The target was the bacterial UPF0225 protein E1261_15565: MLSARCPCGLPATYADCCGALHDGRRTASTAEQLMRSRYSAFVVGDTAYLLRTWHSTTRPPLLELSPNIRWTGLEILATTDGTAFHTEGTVSFRATYRGGSQQENSHFTREHGEWTYVAPAS

The starting design was a minibinder of 67 residues: QSALEELVERLSKYVKGILARFLERKGREALEKNPNYSAEEIARYMIENDPGAQPFASYLRLAFGIQ

The two are predicted to dock like this:
């Protein structure tokens, strides 16, 4: 896992990419970085990371990941705002899994200075 | 009262705003595919068959008392 390529698709190891966010060495600078790190958290089963990066108003009281979804890839389709200089943004993506794919345009905003996932925007 | 209206009413105790609108849209899609579903059947369908709704399954379970 640690020497494997990061699930998010960037050309780095998990340890040096999303793993650094998962273990608290770094925080997300952009909404896209947060989105990629959350995808990787779904892949590796890091529910604590998912919950702590969830906007407080939409954070589910309990998160159980489906053991039946085998994620196979992530493609970023588009973004709006969400840069280091913004407080809101969206990331549109397609996540693939064995047997299908899921698309979402996700809304992100800062909460206490940190990027958080709010909900699907549409 | 329709199944979709009951879904929305029960969810309103737990979710607001953009998330509530998203879940309503997913419920409408489920009902269009399964016109005879009750509100609880819509919620179960979303939990089991919609990867986009699955992260919010606990809200659906709370709204209907589903384990």
């Amino acid at each position: 896992m640690l020497s494997a390529r990061c699930p998010c698709g960037l050309p780095a190891t998990y340890a040096d990419c999303c793993g650094a966010l998962h273990d608290g060495r770094r925080t997300a600078s952009t909404a896209e970085q947060l989105m990629r790190s959350r995808y990787s958290a779904f892949v590796v089963g890091d529910t604590a990371y998912l919950l702590r990066t969830w906007h407080s108003t939409t954070r589910p009281p309990l998160l159980e990941l489906s053991p039946n979804i085998r994620w196979t890839g992530l493609e970023i389709l588009a973004t709006t705002d969400g840069t280091a200089f913004h407080t809101e943004g969206t990331v549109s993506f397609r996540a693939t899994y064995r047997g299908g794919s899921q698309q979402e345009n996700s809304h992100f905003t800062r909460e206490h200075g940190e990027w958080t996932y709010v909900a699907p925007a549409s | 009262q329709s199944a979709l209206e009951e879904l929305v009413e029960r969810l309103s105790k737990y979710v607001k705003g953009i998330l509530a609108r998203f879940l309503e849209r997913k419920g409408r899609e489920a009902l269009e595919k399964n016109p005879n579903y009750s509100a609880e059947e819509i919620a179960r369908y979303m939990i089991e068959n919609d990867p986009g709704a699955q992260p919010f399954a606990s809200y659906l379970r709370l709204a209907f008392g589903i384990q």

The site centred on a target loop running from Thr58 to Ser66, which offered proline rings to pack against and backbone groups for hydrogen bonding. It also took in the target's aromatic Phe42, Trp54, Tyr97 and Tyr117, and its last residues, Ala119 to Ser122. The binder met this surface with helix 2, helix 4 and the loop leading into helix 4.

All structures and binding outcomes here are predictions, with no laboratory measurement behind them. Each trial applied its swaps to the running best binder, initially the starting design.

## Trial 1: Positions 55 and 59

Pro55Arg/Tyr59Trp replaced a loop proline that rested on the target's Phe42 and Trp54, and a helix 4 tyrosine that lay against target Pro60 and Pro61 while hydrogen bonding to the backbone of Thr58 and Arg59. Predicted affinity fell sharply. The variant could not be placed reliably on the target, and this trial alone could not show which swap was responsible.

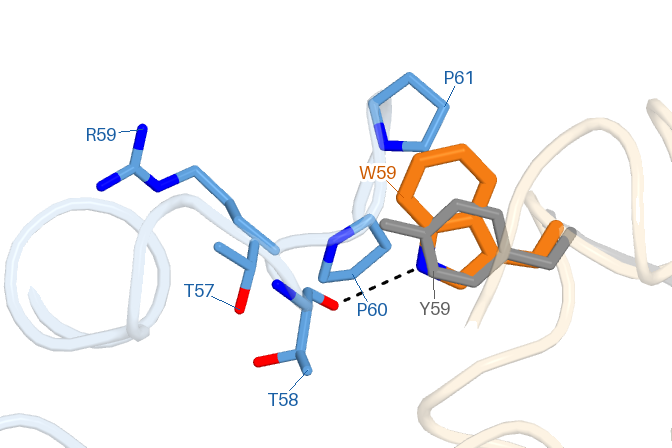
Tyr59Trp, with the old side chain in gray, the new one in orange and target residues Thr57 to Pro61 in blue. Only one of the repeated predictions is pictured each time, with dashes for its possible hydrogen bonds; the description keeps to bonds found in a majority of the models.

## Trial 2: Positions 22 and 54

Before Phe22Gln/Gln54Ala, the helix 2 phenylalanine touched target Pro120 and the loop glutamine hydrogen bonded to the backbone of target Glu64. The pair was predicted to be severely damaging. Gln22 still reached target Pro120 and Ala54 met target Ser66, but the binder shifted, gaining a salt bridge to Glu64 while losing packing on Thr58, Ala119 and Tyr117. Alanine's side chain cannot hydrogen bond, so an anchor may have been lost.

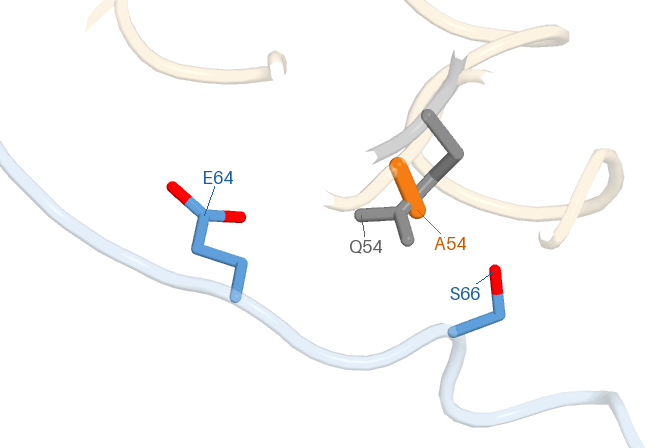
Gln54Ala beside target Glu64 and Ser66.

## Trial 3: Positions 18 and 56

Ile18Leu/Phe56His changed a helix 2 isoleucine next to target Ala121 and a loop phenylalanine that touched target Trp54, Tyr117 and Pro120. Predicted affinity rose, and both swaps entered the running best. Leu18 stayed on target Ala121, while His56 kept only target Tyr117. This reduced packing did not explain the gain, although leucine's greater preference for helices may have contributed.

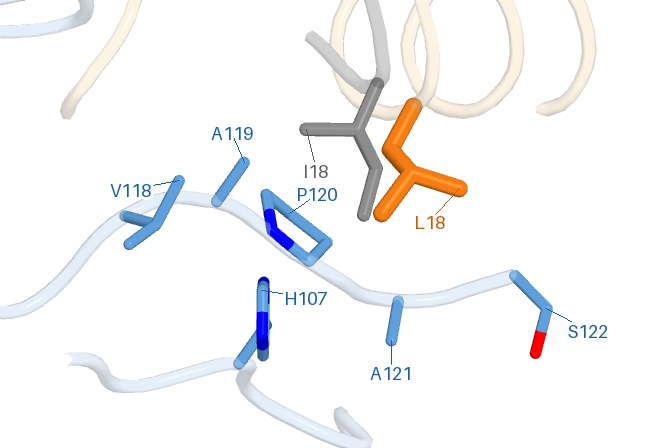
Ile18Leu with target His107 and Val118 to Ser122.

## Trial 4: Positions 58 and 59

Ser58Leu/Tyr59Thr altered neighbours in helix 4. The serine touched target Pro61 and hydrogen bonded to the backbone of target Leu62, while the tyrosine engaged target Thr58 to Pro61. A large drop in predicted affinity followed. No dependable binding arrangement emerged, perhaps because leucine lacks the serine's hydroxyl and threonine cannot cover the prolines as an aromatic ring does.

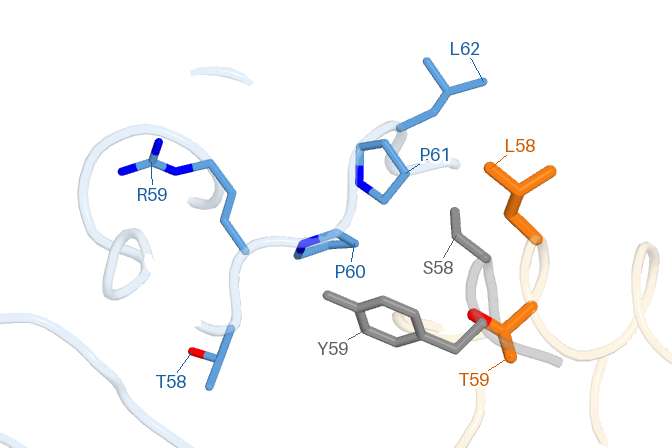
Ser58Leu/Tyr59Thr along target Thr58 to Leu62.

## Trial 5: Positions 52 and 54

Gly52Ser/Gln54Ile replaced a loop glycine that grazed target Gln102 and Glu104, and the glutamine that bonded to target Glu64 and touched Ser66. The combination was predicted to be damaging. Ser52 made a backbone hydrogen bond to target Gln102, but Ile54 kept only the packing on target Ser66. As in trial 2, losing the glutamine's hydrogen bond was a plausible cost.

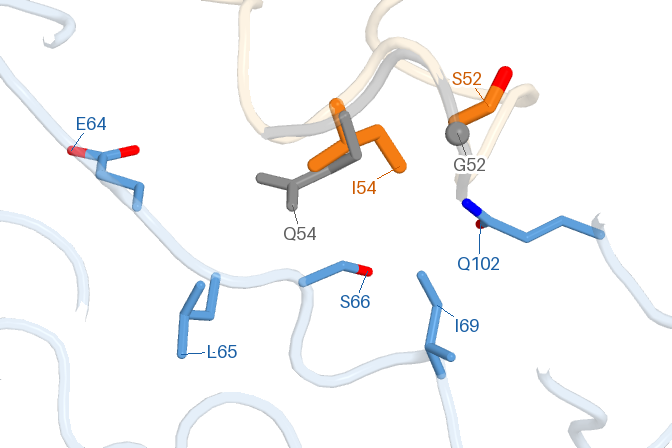
Gly52Ser/Gln54Ile with target Glu64, Leu65, Ser66, Ile69 and Gln102.

## Trial 6: Positions 27 and 59

Gly27Ala/Tyr59Trp changed a helix 2 glycine with no lasting target contact and the tyrosine lying along target Thr58 to Pro61. This pair was predicted to be advantageous and was carried forward.

Trp59 covered target Arg59, Pro60 and Pro61 and kept the hydrogen bond to the Thr58 backbone, while Ala27 stayed off the interface. The broader ring may have suited the prolines, alanine may have steadied the helix, or both. The result also cast suspicion on Pro55Arg in trial 1, though the backgrounds differed.

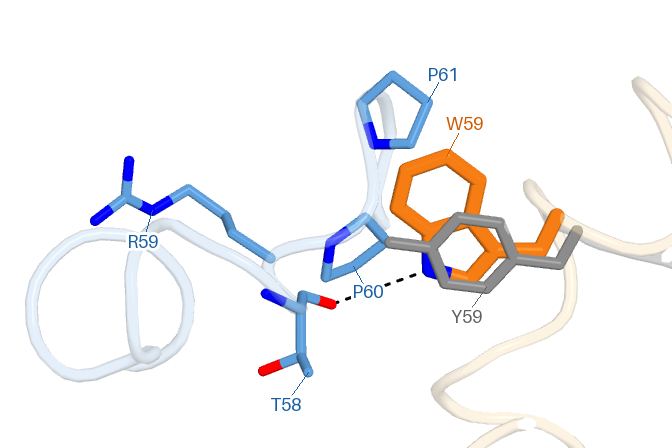
Tyr59Trp against target Thr58, Arg59, Pro60 and Pro61.

## Trial 7: Position 18

Leu18Tyr put an aromatic ring where leucine touched target His107 and Ala121. Predicted affinity fell. The tyrosine met target Ala121 and Ser122 but not His107, and the binder's Leu19 and Trp59 both lost their hold on target Thr58. The ring was probably too bulky to fit without disturbing nearby contacts.

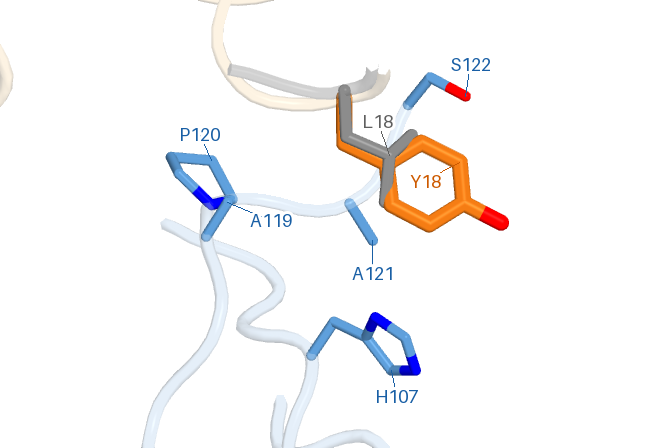
Leu18Tyr near target His107 and Ala119 to Ser122.

## Trial 8: Positions 55 and 59

Pro55Met/Trp59Gln removed the proline resting on target Phe42 and the tryptophan spanning target Thr58 to Pro61. The result was a steep fall in predicted affinity, with no trustworthy model of the complex. Both swaps exchanged a rigid ring for a flexible chain, which may have cost loop shape as well as packing surface.

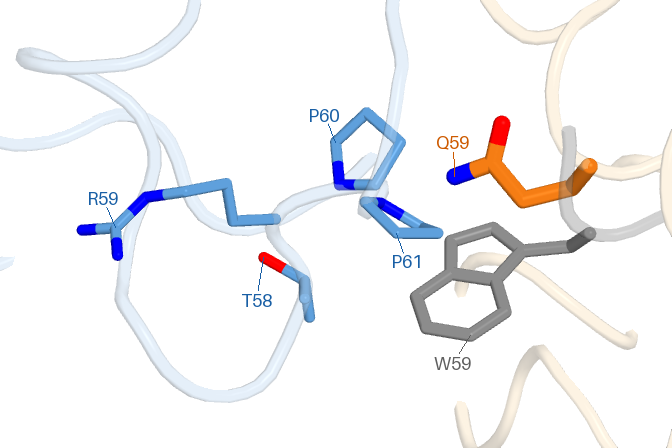
Trp59Gln beside target Thr58 to Pro61.

## Trial 9: Position 8

Val8Leu lengthened a helix 1 side chain that had no persistent contact with the target. It was predicted to be tolerated, with about the same affinity, and the running best kept valine. Leucine also stayed clear of the target, so this conservative swap probably mattered little to the interface, although binder Pro51 lost touch with target Gln102.

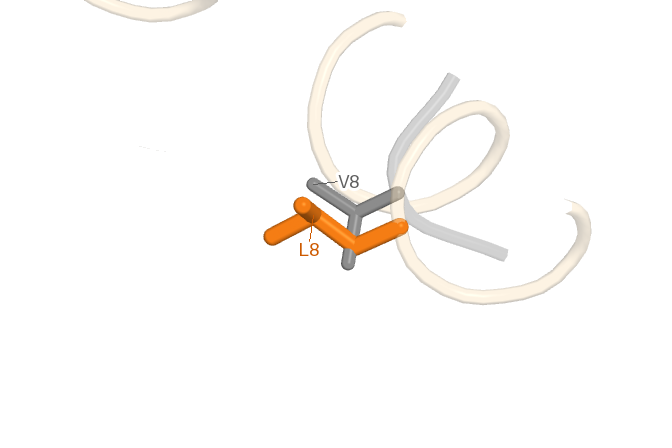
Val8Leu, with no target residue near enough to draw.

## Trial 10: Position 25

Arg25Asn shortened a helix 2 residue that only brushed target Ser122. Predicted affinity fell heavily, and the binder's placement became uncertain. So faint a contact did not explain so large a loss. Arginine's positive charge may have favored the nearby end of the target chain, or asparagine may have weakened the helix.

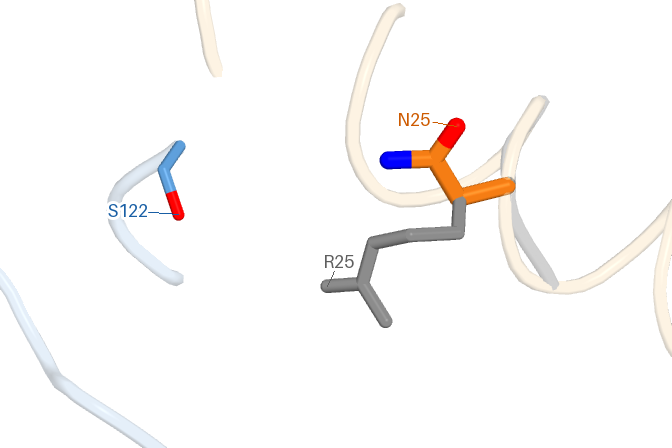
Arg25Asn near target Ser122, with the variant overlaid on the earlier design's pose.

## Trial 11: Positions 19 and 55

Leu19Phe/Pro55Ile enlarged a helix 2 leucine touching target Thr58 and the loop proline on target Phe42. Together the swaps were predicted to be highly damaging. No convincing complex was found, even though both residues remained nonpolar. Size or backbone shape therefore seemed to matter at one or both positions.

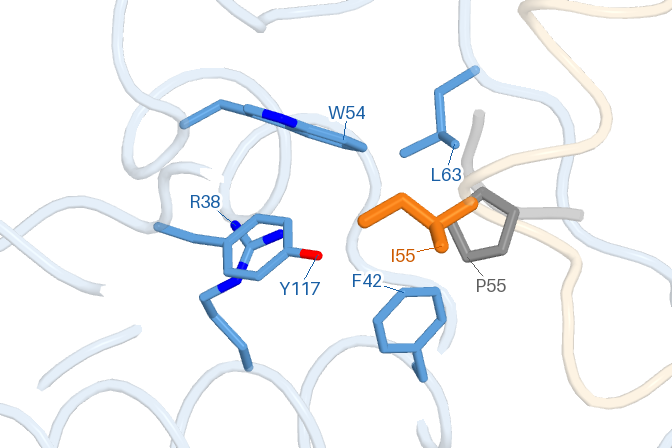
Pro55Ile among target Arg38, Phe42, Trp54, Leu63 and Tyr117.

## Trial 12: Positions 54 and 56

Gln54Phe/His56Tyr replaced the glutamine bonded to target Glu64 and the histidine lying on target Tyr117. Predicted affinity dropped a long way. Phe54 packed along target Glu64 to Ser66, and Tyr56 touched target Trp54 and hydrogen bonded to Tyr117. However, the bonds to the target backbone at Glu64 and Thr58 disappeared, and the new contacts apparently could not compensate.

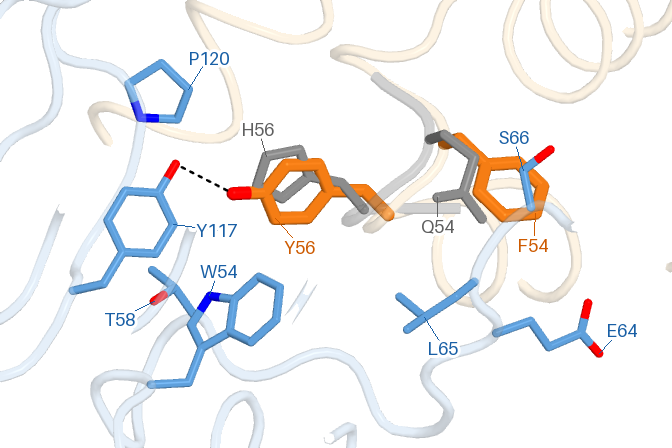
Gln54Phe/His56Tyr with target Trp54, Thr58, Glu64 to Ser66, Tyr117 and Pro120.

## Trial 13: Positions 19 and 59

Leu19Val/Trp59Tyr shortened the leucine on target Thr58 and restored tyrosine where tryptophan engaged target Thr58 to Pro61. The swaps lowered predicted affinity. Val19 hardly reached the target, and Tyr59 touched only target Pro60 and Pro61, without the Thr58 hydrogen bond. Binder Gln54 also lost its bond to target Glu64, suggesting that the smaller side chains loosened the fit along this loop.

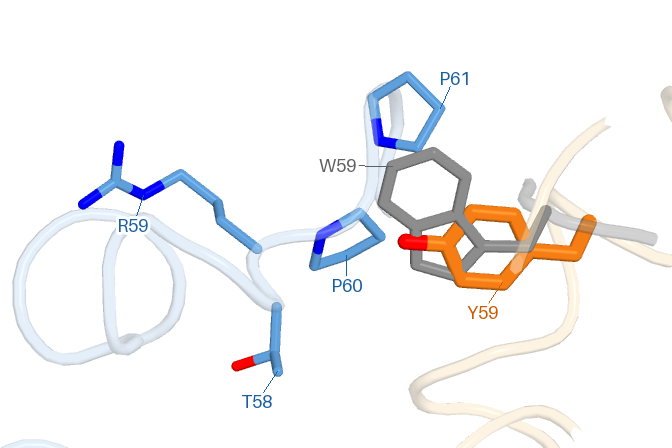
Trp59Tyr alongside target Thr58 to Pro61.

## Trial 14: Positions 55 and 56

Pro55Trp/His56Met changed the loop residues resting on target Phe42 and Tyr117, respectively. The prediction was strongly unfavorable. Trp55 met target Trp54 and Pro120 in place of Phe42, Met56 found no stable partner, and binder Gln54 moved its hydrogen bond from target Glu64 to Ser66. Every variant lacking Pro55 had fared much worse, so proline probably shaped this loop, although it was never swapped alone.

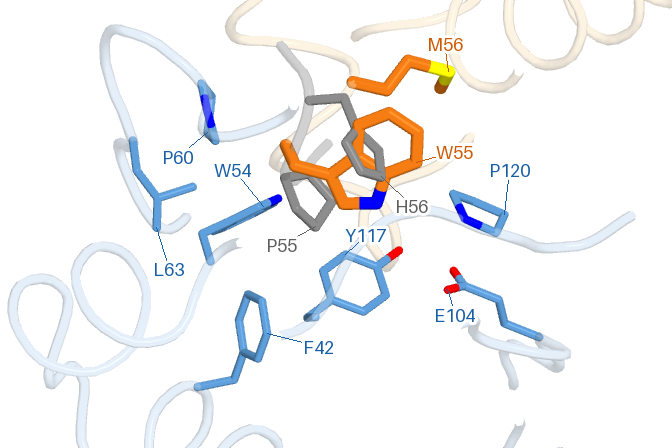
Pro55Trp/His56Met amid target residues including Phe42, Trp54, Tyr117 and Pro120.

## Trial 15: Position 18

Leu18Phe replaced the leucine that touched target His107 and Ala121. Predicted affinity fell sharply. The binder shifted, leaving Phe18 only skimming target Pro61 and Leu62, and packing on target Thr58, Ser66 and Gln102 was lost. Together with the tyrosine result, this suggested that the original spot could not accommodate a large ring.

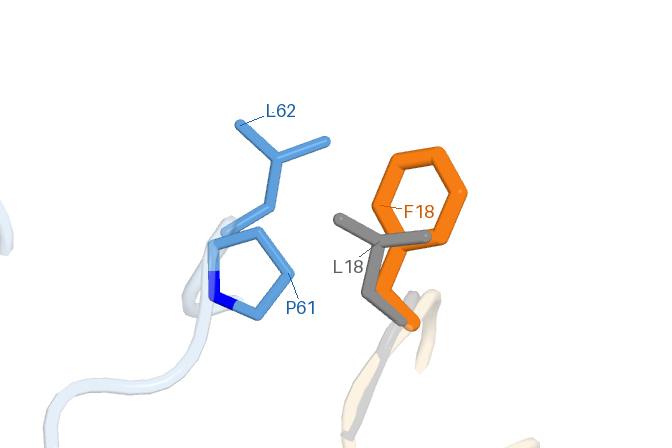
Leu18Phe near target Pro61 and Leu62, with the old binder overlaid on the new pose.

## Trial 16: Position 23

Leu23Phe enlarged a helix 2 residue that made no sustained target contact. Predicted affinity rose, and the variant became the running best. Phe23 stayed off the target too, but binder Leu19 now packed against target Ala119, and binder Arg25 against target Ser122. The benefit was probably indirect, with the ring adjusting how helix 2 sat within the binder.

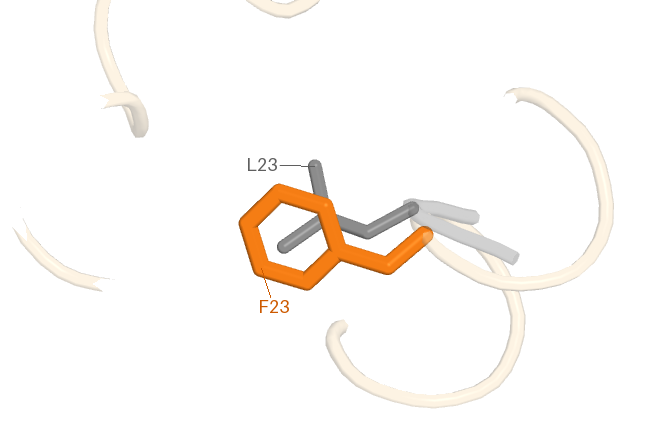
Leu23Phe, with no target residue within drawing range.

## Trial 17: Position 58

Ser58Val replaced the serine that touched target Pro61 and Leu62 and hydrogen bonded to the Leu62 backbone. This swap was predicted to be damaging. Valine lay against target Pro60 and Pro61 without that bond, and the binder's contacts with target Thr58 and Ala119 also went. In keeping with trial 4, the position seemed to favor a small side chain with a hydroxyl.

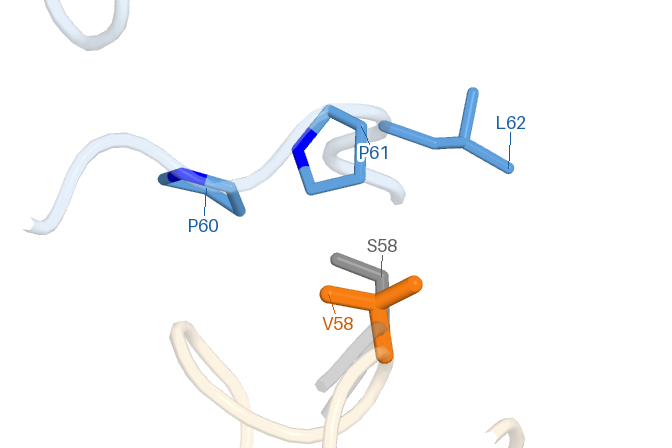
Ser58Val next to target Pro60, Pro61 and Leu62.

## Trial 18: Position 18

Leu18Ser put a small polar residue where leucine touched target His107. Predicted affinity was essentially unchanged, and the running best kept leucine. Serine hydrogen bonded to the backbone of target Pro120 and touched Ala121, while binder Arg25 lost its packing on target Ser122. The new bond may have offset the lost packing, implying that this position did not have to be hydrophobic.

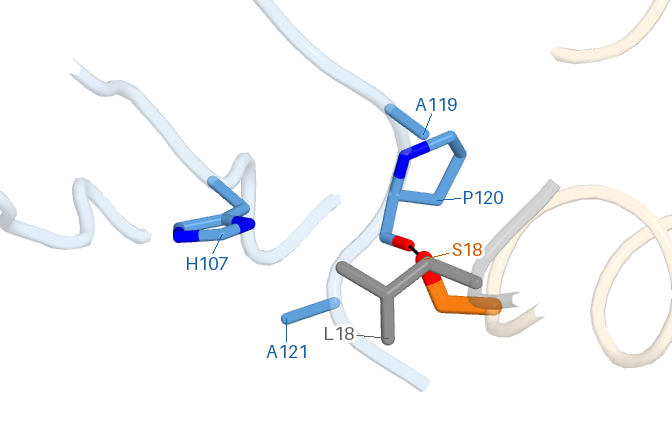
Leu18Ser with target His107, Ala119, Pro120 and Ala121.

## The final design

The best design came from trial 16 and carried Ile18Leu/Leu23Phe/Gly27Ala/Phe56His/Tyr59Trp. Its predicted binding was far better than that of the starting design, and its interface was modelled with confidence.

Its sequence was: QSALEELVERLSKYVKGLLARFFERKAREALEKNPNYSAEEIARYMIENDPGAQPHASWLRLAFGIQ

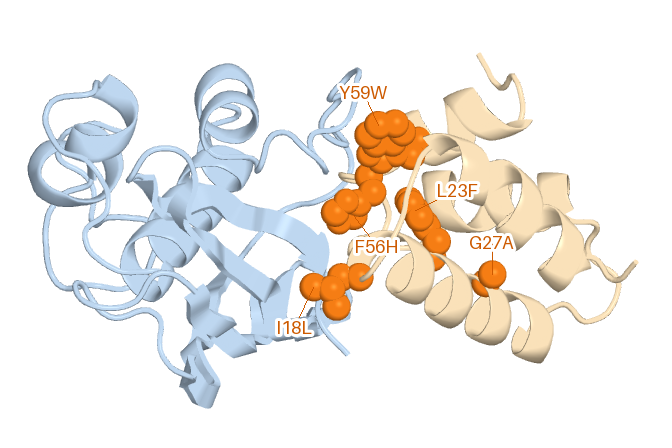
The whole final complex, with the target in pale blue, the binder in pale orange and the side chains that differ from the start as orange spheres.

## What this target wants

The predictions favored a binder that both covered the target's Pro60 and Pro61 and hydrogen bonded to the backbone around them. That meant a broad aromatic residue, preferably tryptophan, at binder position 59, serine at 58 and glutamine at 54, bonding to target Thr58, Leu62 and Glu64, respectively. In the binder's loop, they favored rigid Pro55 on target Phe42 and accepted His56 on target Tyr117. Of these preferences, only the serine was tested by a single swap.

On helix 2, the predictions favored keeping Arg25 near target Ser122 and, less certainly, Leu19 on target Thr58 and Ala119 and Phe22 on target Pro120. Position 18 accepted leucine or serine. Away from the interface, Phe23 helped and Ala27 may have done so.

The predictions argued against large aromatic rings at binder position 18, asparagine at 25, nonpolar residues at 54 or 58, and giving up the proline at 55 or the aromatic ring at 59. Extra packing was not favored when it came at the expense of hydrogen bonds to the target's backbone.